Side-chain swaps in a nanobody modelled against Avd

The target is Avd, a bacterial diversity-generating retroelement protein.

Target sequence: MVELSRMEVRADDVIQYGYIAVKQFPKSEKFVLATRITDTMWELAALISSAIDAQYNSDKIKLMKEADRELRKLRIMVRNSMKLGFLPFKKYEHWSKLNDELGRMIGAWMRQISNRKG

Starting nanobody, numbered sequentially along the chain: QVQLVESGGGSVQAGGSLRLSCAASGYISSIKYMAWFRQAPGKGDERVAVILTKLDVANYADSVKGRFTISQDNAKNTVYLQMNSLKPEDTALYYCASSSRGLSRRSFDNWGQGTQVTVSS

Every structure here is computed rather than measured, so each effect on binding is a prediction.

The first mutant has glycine in place of Leu103 and arginine in place of Ser107, both in CDR3. Its predicted binding strength shrinks sharply. In the starting design, Leu103 lies against the target's Trp42, and its backbone and Ser107 hydrogen-bond to the target's Glu8. The mutant has no reliable pose. Glycine may leave the tryptophan uncovered, or arginine may be too long for serine's place.

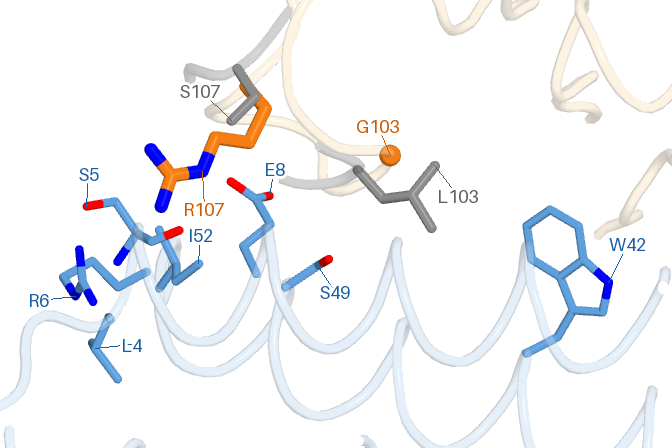
Gly103 and Arg107 are laid onto the earlier pose near the target's Glu8 and Trp42, with old side chains gray, new ones orange and target residues blue. Dashes in these pictures mark polar contacts in a single prediction; only those that persist from model to model count as bonds in the text.

With tryptophan in place of Val50 in CDR2 and asparagine in place of Gly102 in CDR3, the binder is expected to hold the target far more loosely than the starting design does. Val50 rests on the target's Trp42, while Gly102 only grazes its Glu8. No dependable arrangement emerges, perhaps because both swaps add bulk where there is little room.

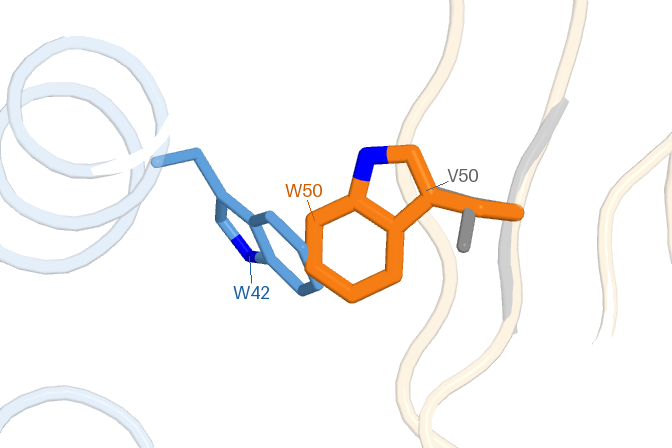
Trp50 is overlaid on the earlier pose beside the target's Trp42.

Putting asparagine in place of Arg101 and serine in place of Gly102 is a strongly affinity-reducing change in the model. These CDR3 residues originally just brush the target's Ser5 and Glu8, respectively, and the mutant cannot be placed with confidence. Such light contacts do not explain the loss, though the loop may need glycine's backbone freedom.

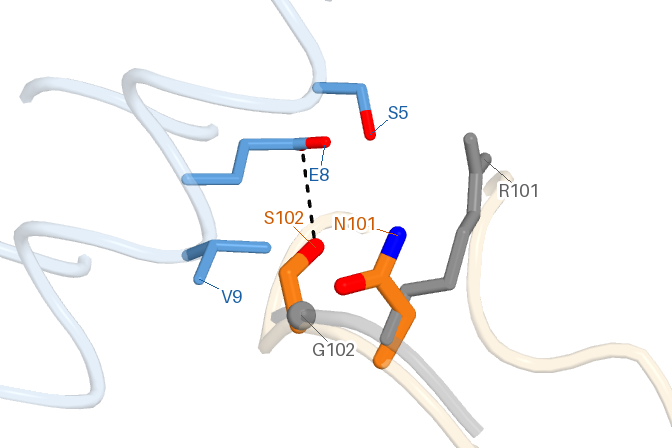
Asn101 and Ser102 are shown with the target's Ser5, Glu8 and Val9.

The mutant with alanine in place of Val57 in CDR2 and serine in place of Leu103 looks, by prediction, like a better binder than the starting design. The smaller side chains still meet the target's Tyr19 and Trp42, respectively, but the pose shifts. The backbones at binder positions 103 and 104 lose their hydrogen bonds to the target's Glu8, and Ser104 leaves the target's Ser49 and Ile52. Meanwhile, the binder's Arg106 gains packing and a salt bridge with Glu8, which may compensate. Neither swap can be credited alone, and both carry forward in the current lead.

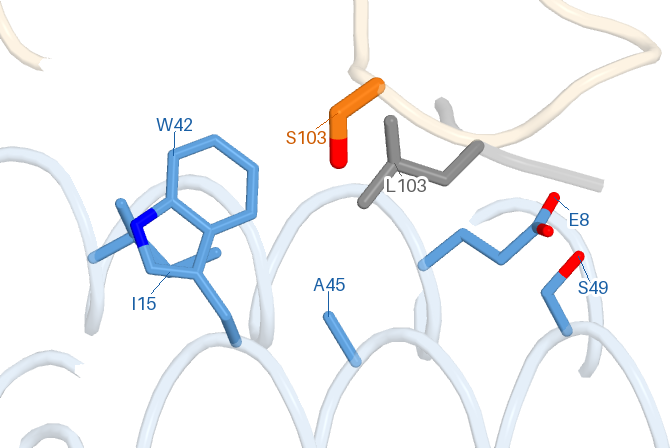
Ser103 is shown among the target's Glu8, Trp42 and Ala45.

With tryptophan in place of Val50 and tyrosine in place of Asn59, computed binding strength falls far below that of the current lead. Both original CDR2 residues sit against the target's Trp42, and the mutant finds no convincing pose. Aromatic rings can stack favorably, but these probably crowd a tryptophan that smaller neighbors already enclose.

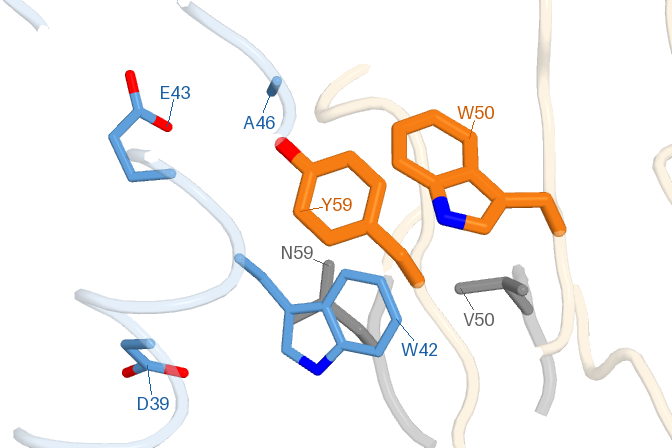
Trp50 and Tyr59 appear with the target's Asp39, Trp42 and Glu43.

Given threonine in place of Ser104 and aspartate in place of Arg106, the binder is predicted to grip much more weakly than the current lead. Ser104 hydrogen-bonds to the target's Glu8, and Arg106 forms salt bridges with its Glu8 and Asp53. The mutant's placement is uncertain. Aspartate would bring a negative charge to an acidic patch, making repulsion plausible, although threonine's extra methyl group could also interfere.

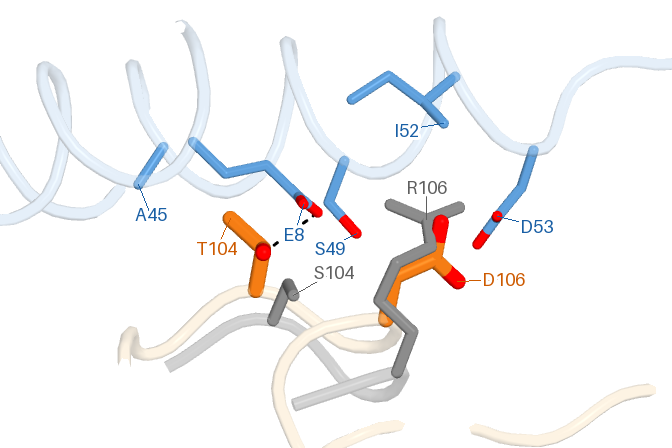
Thr104 and Asp106 are drawn near the target's Glu8, Ile52 and Asp53.

Arginine in place of Ser103, together with lysine in place of Arg106, greatly reduces the modelled affinity. Arg103 gains hydrogen bonds to the target's Glu8 and a salt bridge to its Asp12, but gives up packing on its Trp42. Lys106 hydrogen-bonds to the target's Ile52 and Asp53 without keeping the former salt bridges. The binder's Ser104 trades its side-chain bond to Glu8 for a backbone one and returns to the target's Ser49 and Ile52. The new polar contacts apparently do not repay the losses.

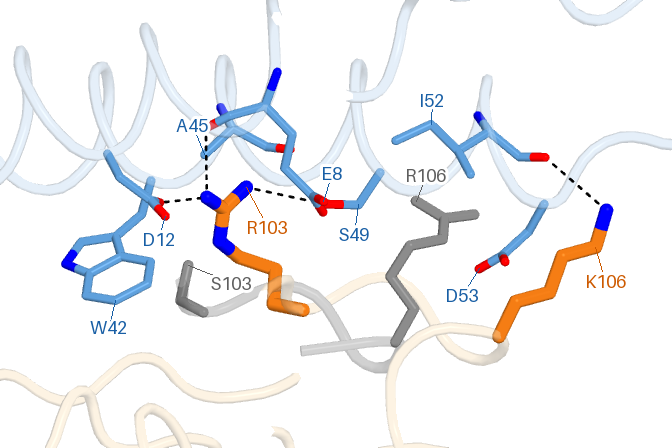
Arg103 and Lys106 are shown with the target's Glu8, Asp12, Trp42 and Asp53.

A mutant with valine in place of Leu52 in CDR2 and aspartate in place of Ser104 looks like a much poorer binder than the current lead in the prediction. Leu52 leans on the target's Gln16, and Ser104 hydrogen-bonds to its Glu8. No trustworthy pose results. Valine has less reach, and aspartate would set one carboxylate against another, so either could be responsible.

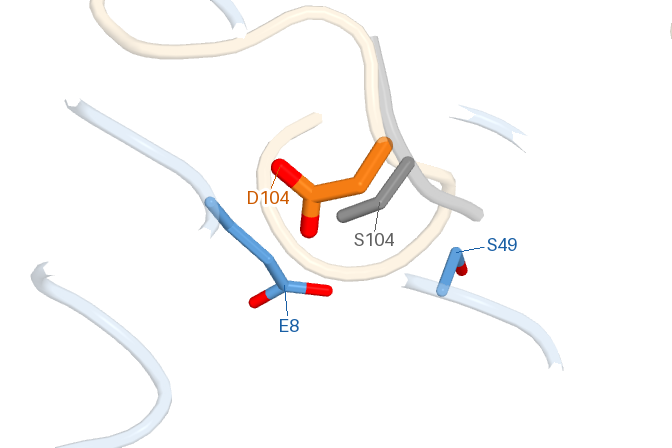
Asp104 is shown beside the target's Glu8 and Ser49.

For the mutant with histidine in place of Tyr33 in CDR1 and tyrosine in place of Leu55 in CDR2, expected binding strength drops steeply. Tyr33 hydrogen-bonds to the target's Asp12 and packs against both Asp12 and Trp42, whereas Leu55 merely skims the target's Gln16, Tyr19 and Ile20. The model cannot settle on a complex. Histidine may be too short to do both of Tyr33's jobs, though the larger ring at 55 could contribute.

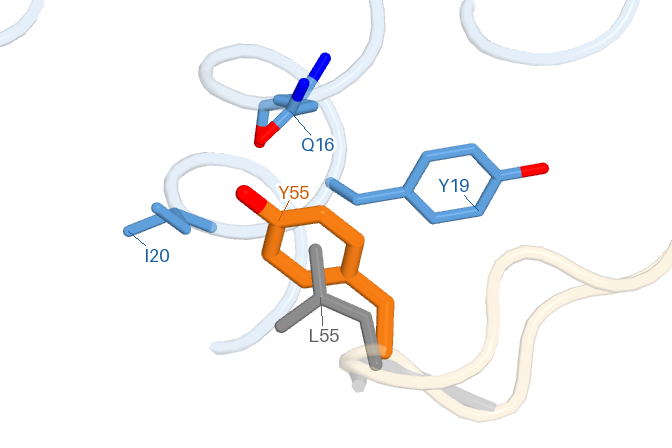
Tyr55 is superimposed on the earlier pose near the target's Gln16, Tyr19 and Ile20.

With histidine in place of Gly102 and tyrosine in place of Ser104, the binder is modelled as holding on far less tightly than the current lead. Gly102 lies at the edge of contact with the target's Asp12, and Ser104 bonds to its Glu8. The mutant has no well-defined pose, suggesting that this stretch of CDR3 runs too close to the target helix to accept rings.

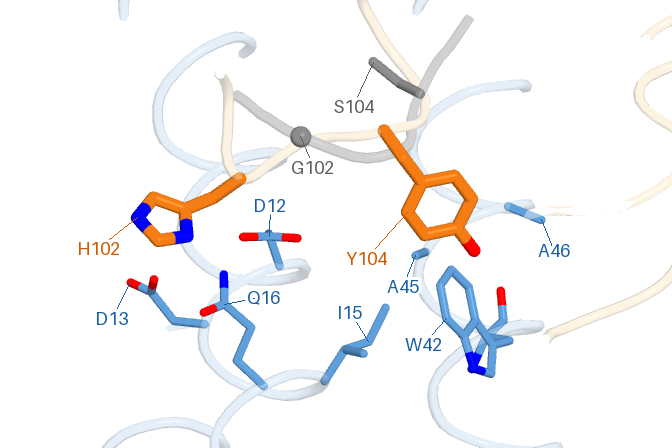
His102 and Tyr104 are laid onto the earlier pose with the target's Asp12, Gln16 and Trp42.

Aspartate in place of Tyr33, with valine in place of Ser103, is predicted to reduce affinity. Asp33 loses tyrosine's contacts with the target's Asp12 and Trp42 and only grazes its Gln16. Val103 stays against Trp42 and adds a backbone hydrogen bond to Asp12. Elsewhere, the binder's Leu52 reaches the target's Tyr19, while Ser104 loses its bond to the target's Glu8. The missing tyrosine ring and hydroxyl probably outweigh the gains.

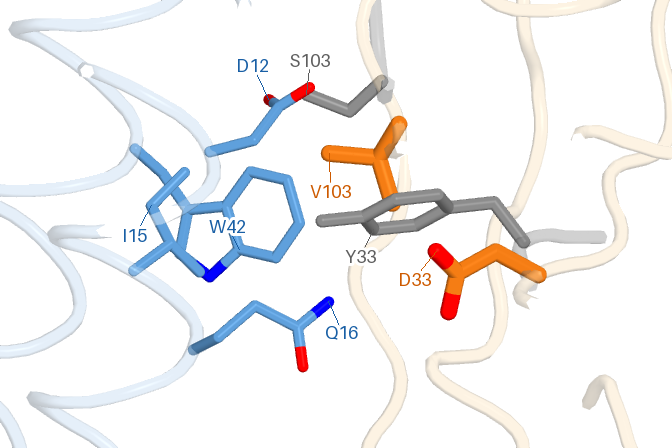
Asp33 and Val103 appear with the target's Asp12, Gln16 and Trp42.

The mutant with serine in place of Lys32 in CDR1 and proline in place of Gly102 looks far weaker than the current lead in the model. Lys32 forms a salt bridge with the target's Asp12, which Gly102 lightly touches. No credible pose is found. Serine cannot form that bridge, and proline both stiffens the loop and removes a backbone hydrogen-bond donor, but their effects cannot be separated.

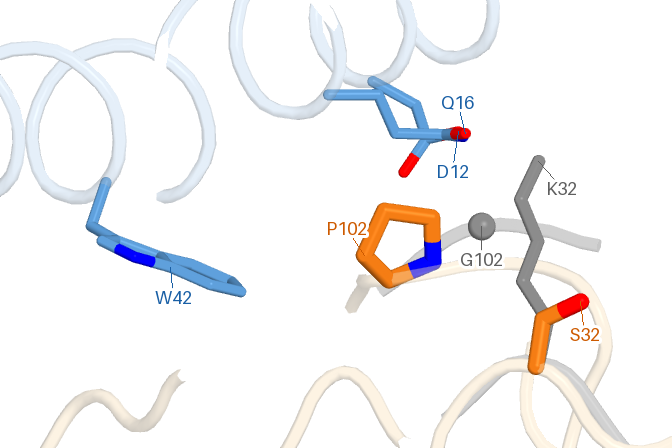
Ser32 and Pro102 are overlaid on the earlier pose near the target's Asp12 and Gln16.

With leucine in place of Ala57 and lysine in place of Arg105 in CDR3, predicted binding strength declines greatly. Ala57 sits against the target's Tyr19, while Arg105 scarcely meets its Ser49. The mutant's position is unresolved. Since lysine preserves the charge, crowding of Tyr19 by leucine is a reasonable, though unproven, explanation.

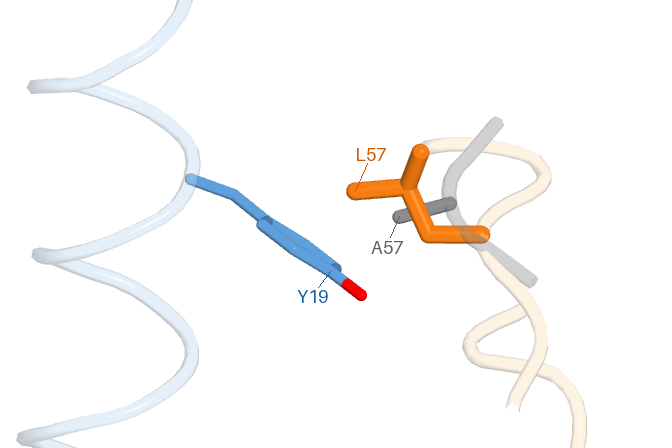
Leu57 is shown beside the target's Tyr19.

Given isoleucine in place of Lys32 and leucine in place of Ser103, the binder is expected to hold the target much more tightly than the current lead does. Ile32 gives up the salt bridge and only brushes the target's Asp12 and Gln16. Leu103, the starting residue restored, covers the target's Trp42. Backbone hydrogen bonds form from binder residues 103 and 104 to the target's Glu8, and from Gly102 to Asp12. The binder's Arg101 now packs on the target's Val9, while Arg106 loses its salt bridges. A better-seated CDR3 seems to outweigh the lost charge pairs. Both swaps pass into the current lead, alongside Ala57.

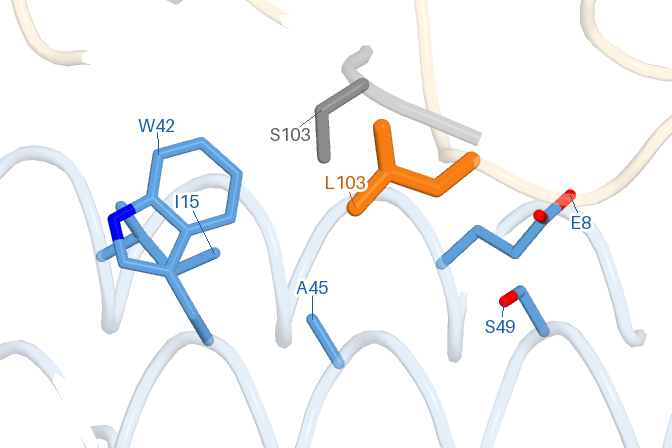
Leu103 is shown among the target's Glu8, Ile15 and Trp42.

Arginine in place of Ile32, with valine in place of Ala57, sharply lowers the computed affinity. Arg32 restores a salt bridge to the target's Asp12, Val57 still meets its Tyr19, and the binder's Arg106 again pairs with the target's Asp53. However, the binder's Leu52 and Arg101 come away from the target's Gln16 and Val9. Here too, close fit appears to matter more than added salt bridges.

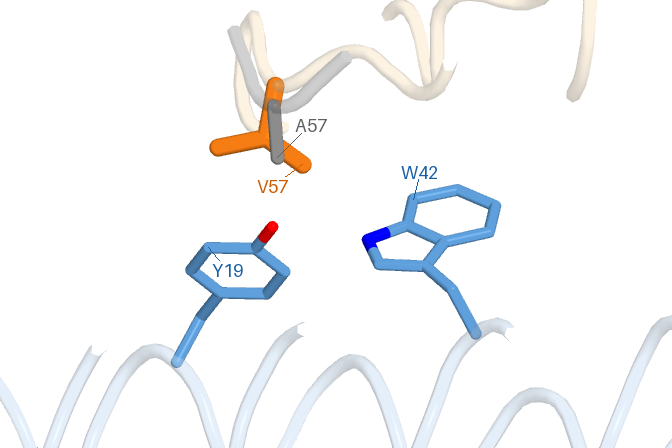
Val57 is drawn with the target's Tyr19 and Trp42.

The mutant with asparagine in place of Tyr33 and tyrosine in place of Asn59 looks, by prediction, like a far worse binder than the current lead. Both original residues contact the target's Trp42, and Tyr33 also bonds to its Asp12. No secure pose emerges. A ring added at 59 apparently cannot stand in for the one removed at 33, and may itself crowd the site.

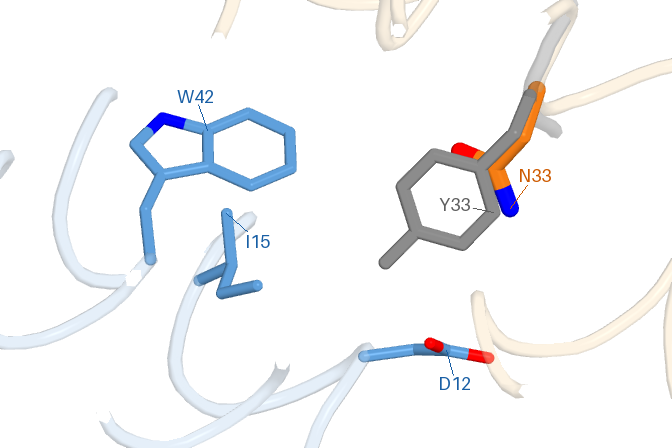
Asn33 is laid onto the earlier pose with the target's Asp12, Ile15 and Trp42.

The best design overall differs from the start only by isoleucine in place of Lys32 and alanine in place of Val57. Its interface is modelled with confidence, and its predicted binding is far stronger.

Final sequence: QVQLVESGGGSVQAGGSLRLSCAASGYISSIIYMAWFRQAPGKGDERVAVILTKLDAANYADSVKGRFTISQDNAKNTVYLQMNSLKPEDTALYYCASSSRGLSRRSFDNWGQGTQVTVSS

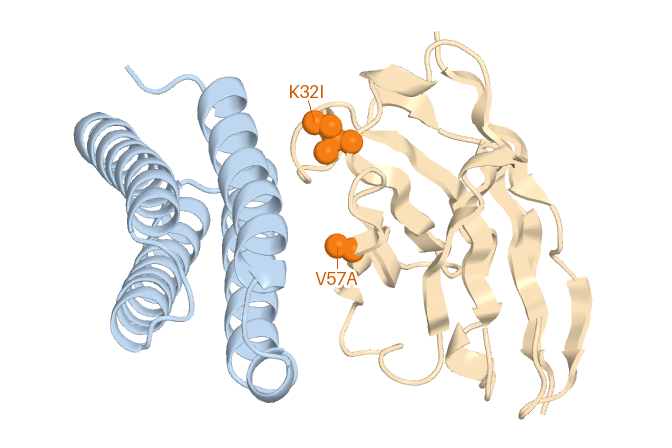
The whole final complex has the target in pale blue, the binder in pale orange and the side chains that differ from the start as orange spheres.

The predictions favor a binder that encloses the target's Trp42 with Tyr33, Val50, Asn59 and Leu103, although serine is tolerated at 103. The target's acidic residues are best met by hydrogen bonds: Glu8 by Ser104, Ser107 and the CDR3 backbone, Asp12 by Tyr33 and the Gly102 backbone, and Asp53 by the Arg105 backbone. Around these, the binder's Leu52 and Leu55 pack on the target's Gln16, a small Ala57 on its Tyr19, Arg101 on its Ser5 and Val9, and Arg106 on its Ile52. Position 32 does well with a nonpolar isoleucine.

Because the swaps come in pairs, the warnings are inferences. The predictions disfavor replacing Tyr33 or Gly102, enlarging Ser104, adding rings at 50 or 59, placing aspartate near the target's acidic residues, and gaining salt bridges at the expense of close packing.